Designing a minibinder against a Strongyloidea polyprenyl synthetase

The target is a polyprenyl synthetase from Strongyloidea, possibly a single domain of it.

Target sequence: MGQMAMLVSDRLDNHSILRHIAYQIGFLFQSQDDVLDVFGDPKVTGKVGTDIQDGKCTWPSVRSVQKLHGTPELDDFKAGGPDIFEPSHYGEADPESVSRIKKLMHQLKLREEFANFEKRYSDKAGVKADIDRLPERLSTMRPVLHEAVDNLIDRKK

Starting binder sequence: DRFRRLYDFFERRFARRLRNGDDDEELPELRPLLLEFIDEIQRYAYEFKSKYSGKELREIIEEAQ

In silico complex, binder last:
């Protein structure tokens, strides 16, 4: 088998399990950024987050809406439309609205929920299990990917 | 920036595996696959960042009621 044929056969398209692992890591990576934007210390992260002010649909906002199902506090997340008279607090730039949203997210224990979510991703039933199932040809990638996942979970910035 | 740190992490571990020698004859051939893998992680993270617009949060709110 020539070198050219080898390169074609080793494309990512031929390794569905590896693409699945990339999907899981991408989701975790972006969810961590979302959590740090809301709960991160600006002195550590190097920036002040604006996802709440910008009304972005993020892991914290989606989980808040899901946990607030059937409660009056869900109204804090309703975006104002052209004909909506009732104030919303999510997506508003004023400091009191931002503080109210952060206080609500804290009361919902989202930091604790995310820490548990991260642990499940590192557990036997999560992304590490999929890494352990990599076929023998990719076995040299297993320890590198395990370390990558561990590095993502310990991230503070 | 954050994907540069992930890329640097993979490169350091890849170089370590080459230095340690065992069954590493295939590592240079796997490097293009690792680069594609990093690009795919980046693509999925971007998709998640853009997946939920303000319109999509409103849809989720409607389902929660």

All structures here are computed, and every verdict on binding is a prediction drawn from a modelled interface, not a measurement.

Round 1. The edit is I61→E, in binder helix 3. The starting design has no reliable placement on the target, so I61 has no known partners. The change is expected to hurt, and the starting design remains the current lead. The variant cannot be placed reliably either, leaving no contacts to explain the result, although glutamate is generally costly wherever a hydrophobic side chain would be buried.

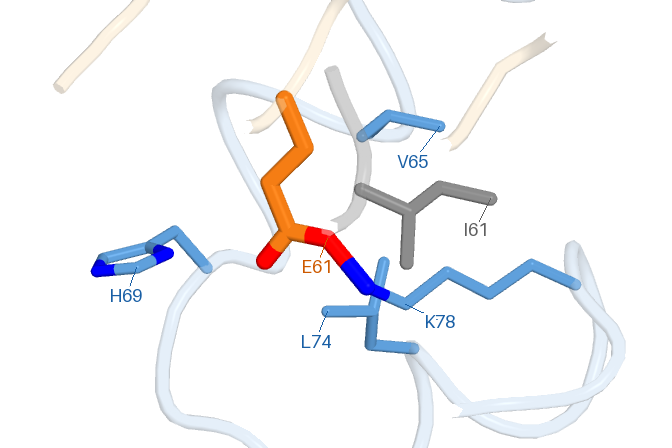
I61→E near target V65, H69, L74 and K78, with the old binder overlaid on the new pose; close-ups show the old side chain in gray, the new one in orange and target residues in blue. The close-ups each come from a single predicted structure, whose polar contacts are dashed; a bond that most other predictions lack is treated as absent in the text.

Round 2. E29→R reverses a charge in binder helix 2, where the glutamate has no assignable contacts. The variant is predicted to bind more tightly and becomes the current lead. It now adopts a definite pose, with R29 forming a salt bridge to target D10 while lying near the like-charged target R137. Pairing with D10, which a glutamate would repel, probably outweighs that unfavorable neighbor.

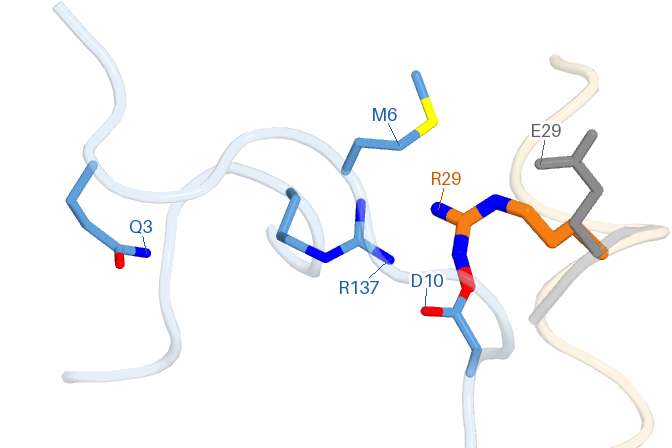
E29→R with target Q3, M6, D10 and R137.

Round 3. R29→Y, A45→L and F48→I are made together in binder helix 2. In the current lead, R29 pairs with target D10 near R137, A45 sits against target G26, and F48 covers target Y23, G26, F27 and Q30. The combination is expected to hurt badly and is dropped. No dependable pose survives. Losing the salt bridge, crowding the close approach to G26 and removing an aromatic ring are all plausible causes, but this variant cannot separate them.

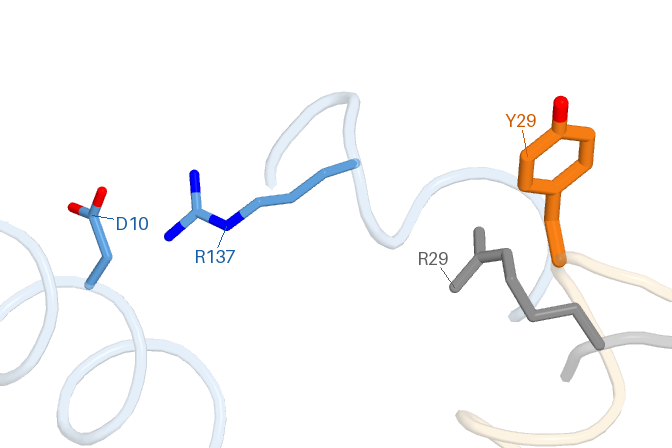
R29→Y with target D10 and R137.

Round 4. K49→Y replaces a lysine in binder helix 2 that rests against target Q30, close to the positive charge of target K56. Weaker binding is predicted, so K49 stays. The model no longer settles on a placement. Although the edit removes a possible repulsion, a rigid ring may suit this polar spot less well than a flexible, charged chain.

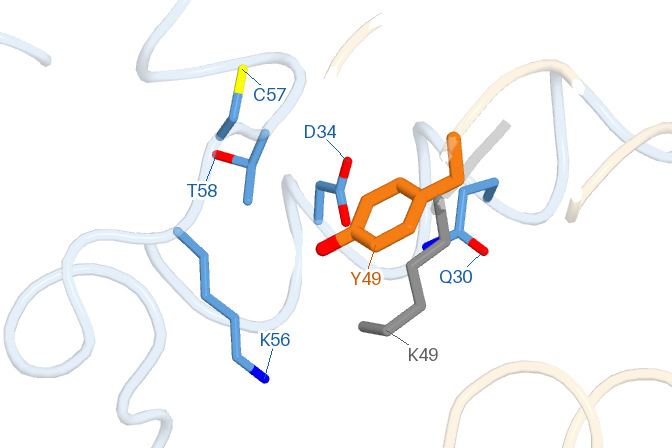
K49→Y with target Q30, D34, K56, C57 and T58.

Round 5. This round combines F10→V in binder helix 1 with E26→W and F37→Y in helix 2. F10 lies on target V144, L145 and A148, E26 only grazes target R137 and T140, and F37 nestles among target L18, I21, A22 and L145. The variant is predicted to bind much more weakly and is set aside. Its pose is uncertain. A shorter side chain at 10, a bulky ring at 26 or a hydroxyl carried into the hydrophobic site at 37 could each contribute.

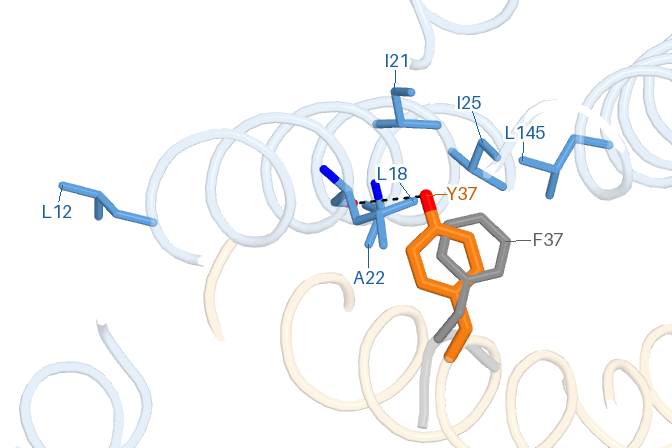
F37→Y with target L12, L18, I21, A22, I25 and L145.

Round 6. F37→I is tried alone, changing the binder ring that meets target L18, I21, A22 and L145. It is expected to hurt, and F37 is retained. Again there is no trustworthy pose. Since isoleucine is also hydrophobic, the site probably depends on the reach and flat shape of phenylalanine as well as its greasy character.

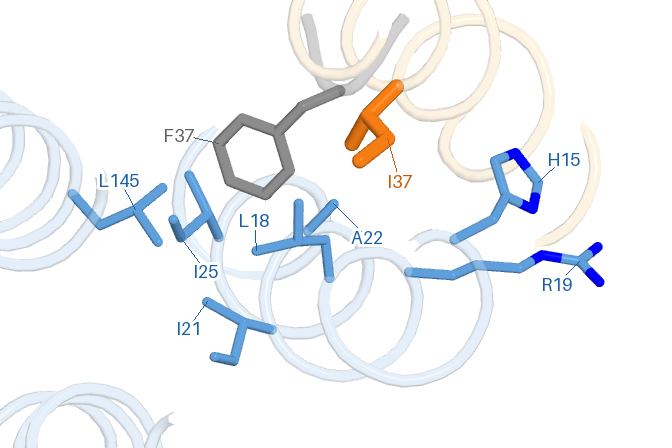
F37→I with target H15, L18, R19, I21, A22, I25 and L145.

Round 7. Y52→A trims a residue in the binder loop between helices 2 and 3, where the tyrosine touches target C57 and V62. The result is predicted to bind much more tightly and takes over as the current lead. A52 has no consistent partner, but contacts shift elsewhere. Binder F14 gains target M141, binder R17 gains target P143 and binder E36 gains target R11, while binder L57 leaves target S61, V65 and Y90. The tyrosine may have been propping the binder in a poorer position, so that removing it lets the helices settle.

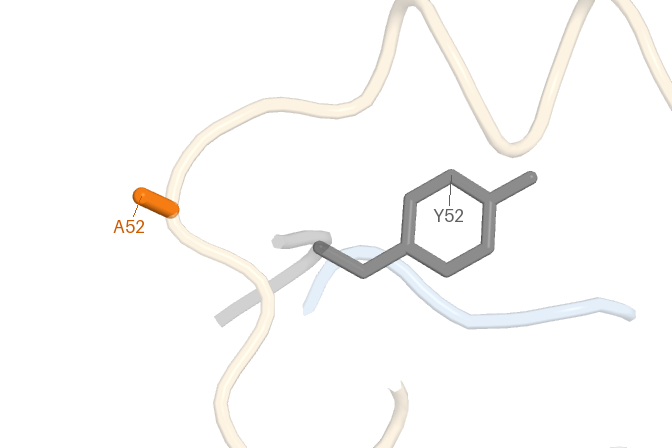
Y52→A, with the old binder overlaid on the new pose and no target residue near enough to draw.

Round 8. L6→A, F37→L and L57→E change one residue in each binder helix. L6 contacts target F29, F37 occupies its site by target L18, I21, A22 and L145, and L57 now lies against target F27, C57, T58 and V62. Much weaker binding is expected, and none of the edits is kept. The binder loses its defined placement. Two hydrophobic side chains shrink and a third becomes charged, so poorer packing is a likely cause, though the blame cannot be apportioned.

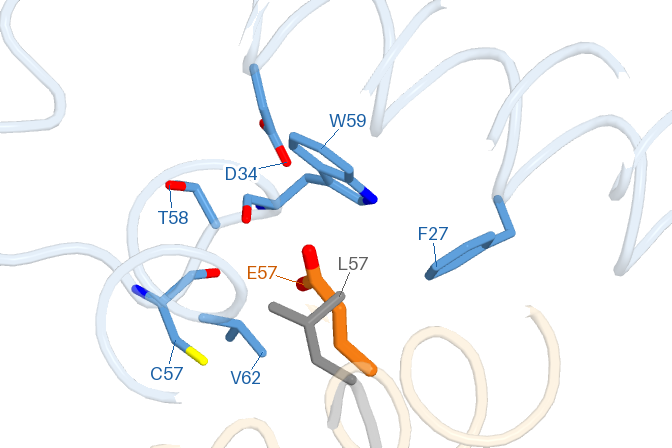
L57→E with target F27, D34, C57, T58, W59 and V62.

Round 9. The edits are L6→F and R17→H in binder helix 1, and I41→L in helix 2. Beforehand, L6 touches target F29, R17 lies along target P143 and V144, and I41 meets target A22, I25 and F29. Together they are expected to hurt severely, leaving the current lead in place. F6 reaches further, adding target I25, A148 and L152, and H17 keeps the same neighbors, but L41 retains only I25. Binder R2 loses its hydrogen bond to the backbone of target F29, while binder E36 gains one to target H15. The larger ring may displace nearby side chains, or leucine may fit poorly at 41, but neither is tested alone.

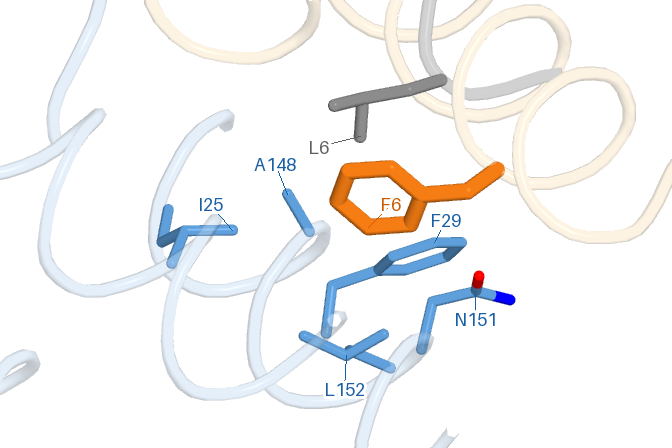
L6→F with target I25, F29, A148, N151 and L152.

Round 10. I61→A shortens the residue in binder helix 3 that now sits against target W59, V62 and R63. The prediction is far weaker binding, so I61 remains. No convincing pose is found. A methyl group probably cannot fill the space beside W59, and the earlier result with glutamate also fits a need for hydrophobic bulk here.

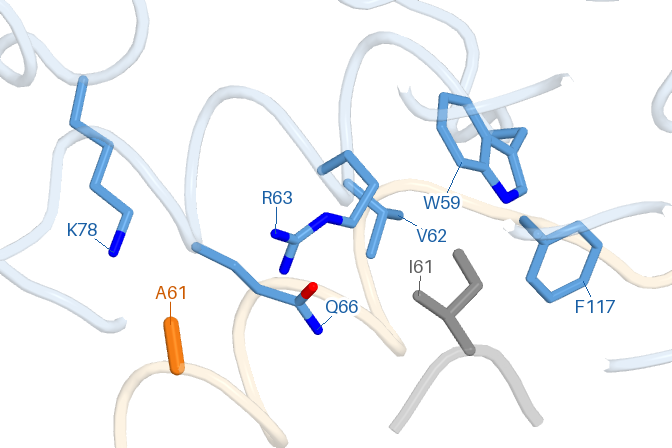
I61→A with target W59, V62, R63, Q66, K78 and F117, the variant overlaid on the earlier design's pose.

Round 11. I41→K alters binder helix 2 where it meets target A22, I25 and F29. This edit is expected to hurt greatly and is not carried forward. The variant has no settled position on the target. Those partners are all nonpolar, so a lysine would probably have to shed water with no opposite charge to compensate.

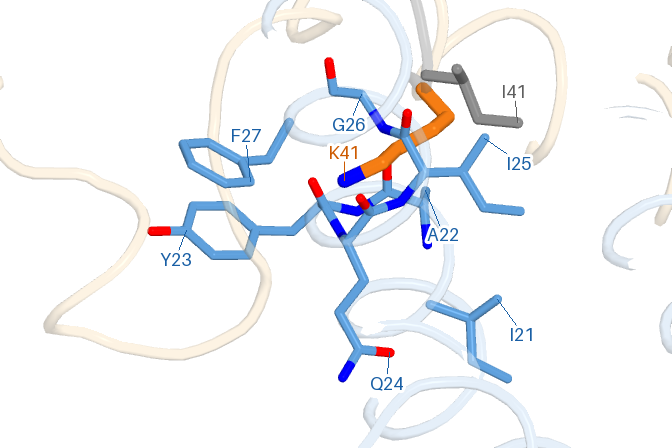
I41→K with target I21, A22, Y23, Q24, I25, G26 and F27, the variant overlaid on the earlier design's pose.

Round 12. L33→W enlarges a side chain in binder helix 2 that is surrounded by target R11, L12, H15, L18 and L138. The variant is predicted to bind far more weakly, and L33 stays. W33 has different partners altogether, namely target L7, V8 and M141, and binder F14 and L18 pick up target M4. Hydrogen bonds from binder E26 to target T140 and from binder R29 to the backbone of target R137 disappear. Tryptophan seems too large for the leucine site, rearranging this end of the interface.

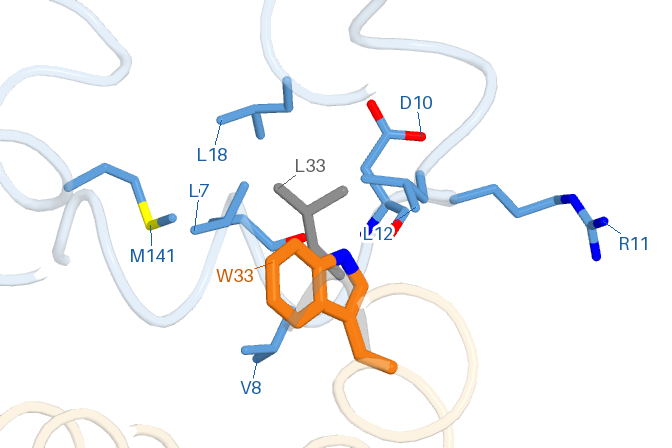
L33→W with target L7, V8, D10, R11, L12, L18 and M141.

Round 13. F9→Y adds a hydroxyl to the ring in binder helix 1 that rests on target E147 and A148. It is expected to hurt, and the current lead is unchanged. Y9 keeps both neighbors and hydrogen bonds to E147. However, binder F14, R17 and L33 lose contact with target M141, P143 and L138 respectively, and binder R43 approaches the like-charged target R19. The new hydrogen bond may come at the price of a shift that loosens packing elsewhere.

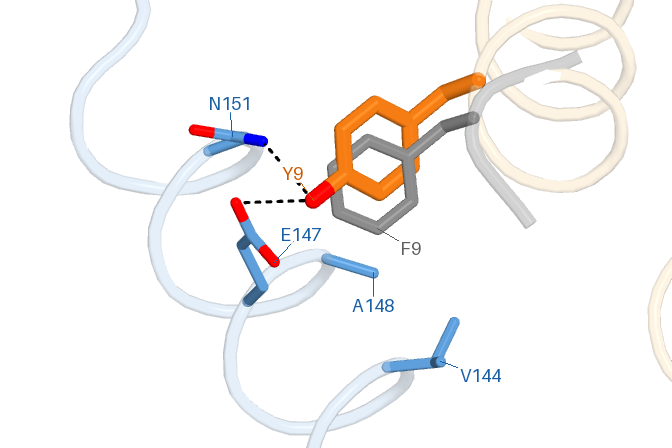
F9→Y with target V144, E147, A148 and N151.

Round 14. F10→M in binder helix 1 is combined with L57→V and I60→A in helix 3. F10 covers target V144, L145 and A148, L57 contacts target F27, C57, T58 and V62, and I60 touches target F27 and Y121. The set is expected to help greatly, and all three edits enter the current lead. M10 and V57 keep their predecessors' partners, while A60 holds F27 and trades Y121 for target Y23. Binder I61 gains target F27 and binder E63 hydrogen bonds to target H20, although some contacts go, including the backbone hydrogen bond from binder A64 to target R120. Smaller side chains may let helix 3 seat more snugly, and methionine may adapt better to its patch, but no single edit can be credited.

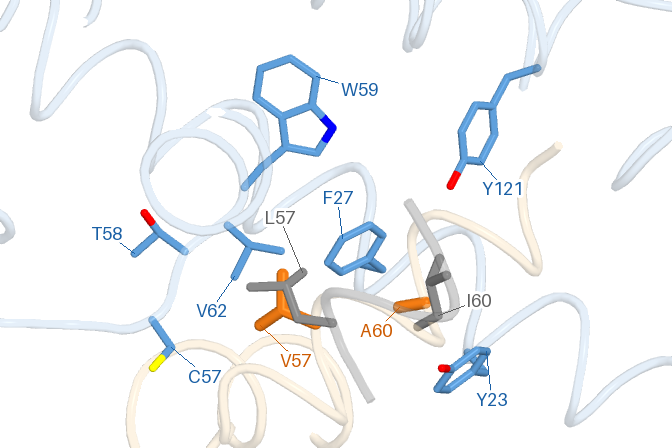
L57→V and I60→A with target Y23, F27, C57, T58, W59, V62 and Y121.

Round 15. I61→M revisits the position in binder helix 3, now touching target F27, W59 and R63. Predicted binding is essentially unchanged, and the current lead keeps I61. M61 holds the same partners and adds target V62. The backbone of binder A60 gains a hydrogen bond to target Y121, while binder A64 loses target F117. Methionine apparently supplies the hydrophobic bulk that alanine and glutamate lack.

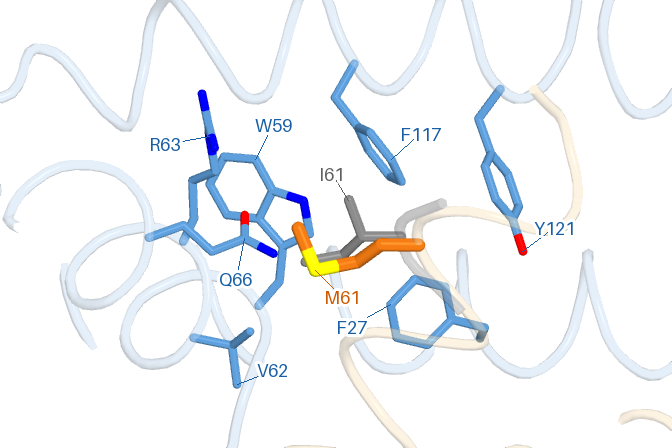
I61→M with target F27, W59, V62, R63, Q66, F117 and Y121.

Round 16. K49→R swaps one positive residue for another in binder helix 2, where the lysine leans on target Q30. The edit is expected to make little difference and is not adopted. R49 still touches Q30 and comes near the like-charged target K56. Taken with the tyrosine result, this suggests that a long, flexible, basic side chain suits the position.

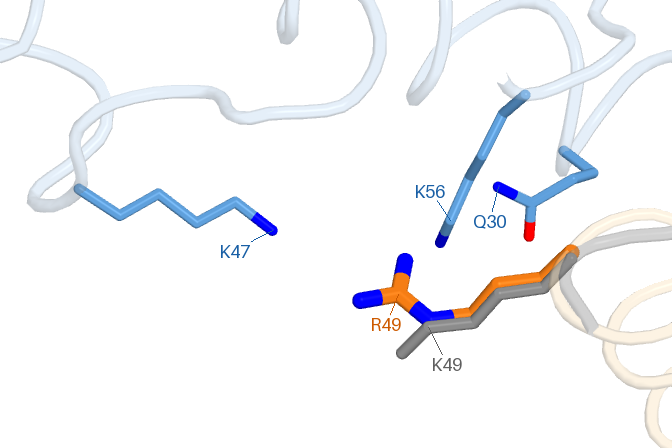
K49→R with target Q30, K47 and K56.

The best design overall is the one from round 14, carrying F10→M, E29→R, Y52→A, L57→V and I60→A. It has a well-defined modelled interface and is predicted to bind much more tightly than the starting design.

Final binder sequence: DRFRRLYDFMERRFARRLRNGDDDEELPRLRPLLLEFIDEIQRYAYEFKSKASGKEVREAIEEAQ

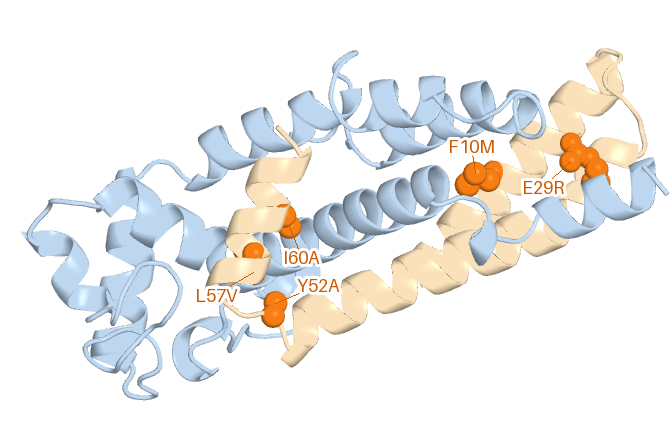
The final complex, with the target in pale blue, the binder in pale orange and side chains that differ from the start as orange spheres.

Against this target, the predictions favor a broad hydrophobic face built from all three binder helices. Helix 2 supplies leucine at 33 beside target L12, L18 and L138, phenylalanine at 37 among target L18, I21, A22 and L145, and isoleucine at 41 against target I25 and F29. Helix 3 needs hydrophobic bulk at 61, either isoleucine or methionine, beside target F27 and W59. In helix 1, phenylalanine is preferred to tyrosine at 9. Other choices are supported only in combination: binder L6 on target F29, M10 on target V144, L145 and A148, A45 against target G26, and F48, V57 and A60 around target F27.

Around that face, the predictions favor arginine at binder position 29 to pair with target D10, lysine or arginine at 49 beside target Q30, and a small residue at loop position 52. They disfavor charge at 41 or 61, less bulk at 37 or 61, and large rings at 33, 49 or 52. They also caution against judging an edit by its own new contacts, since a local gain can come with poorer seating of the whole binder.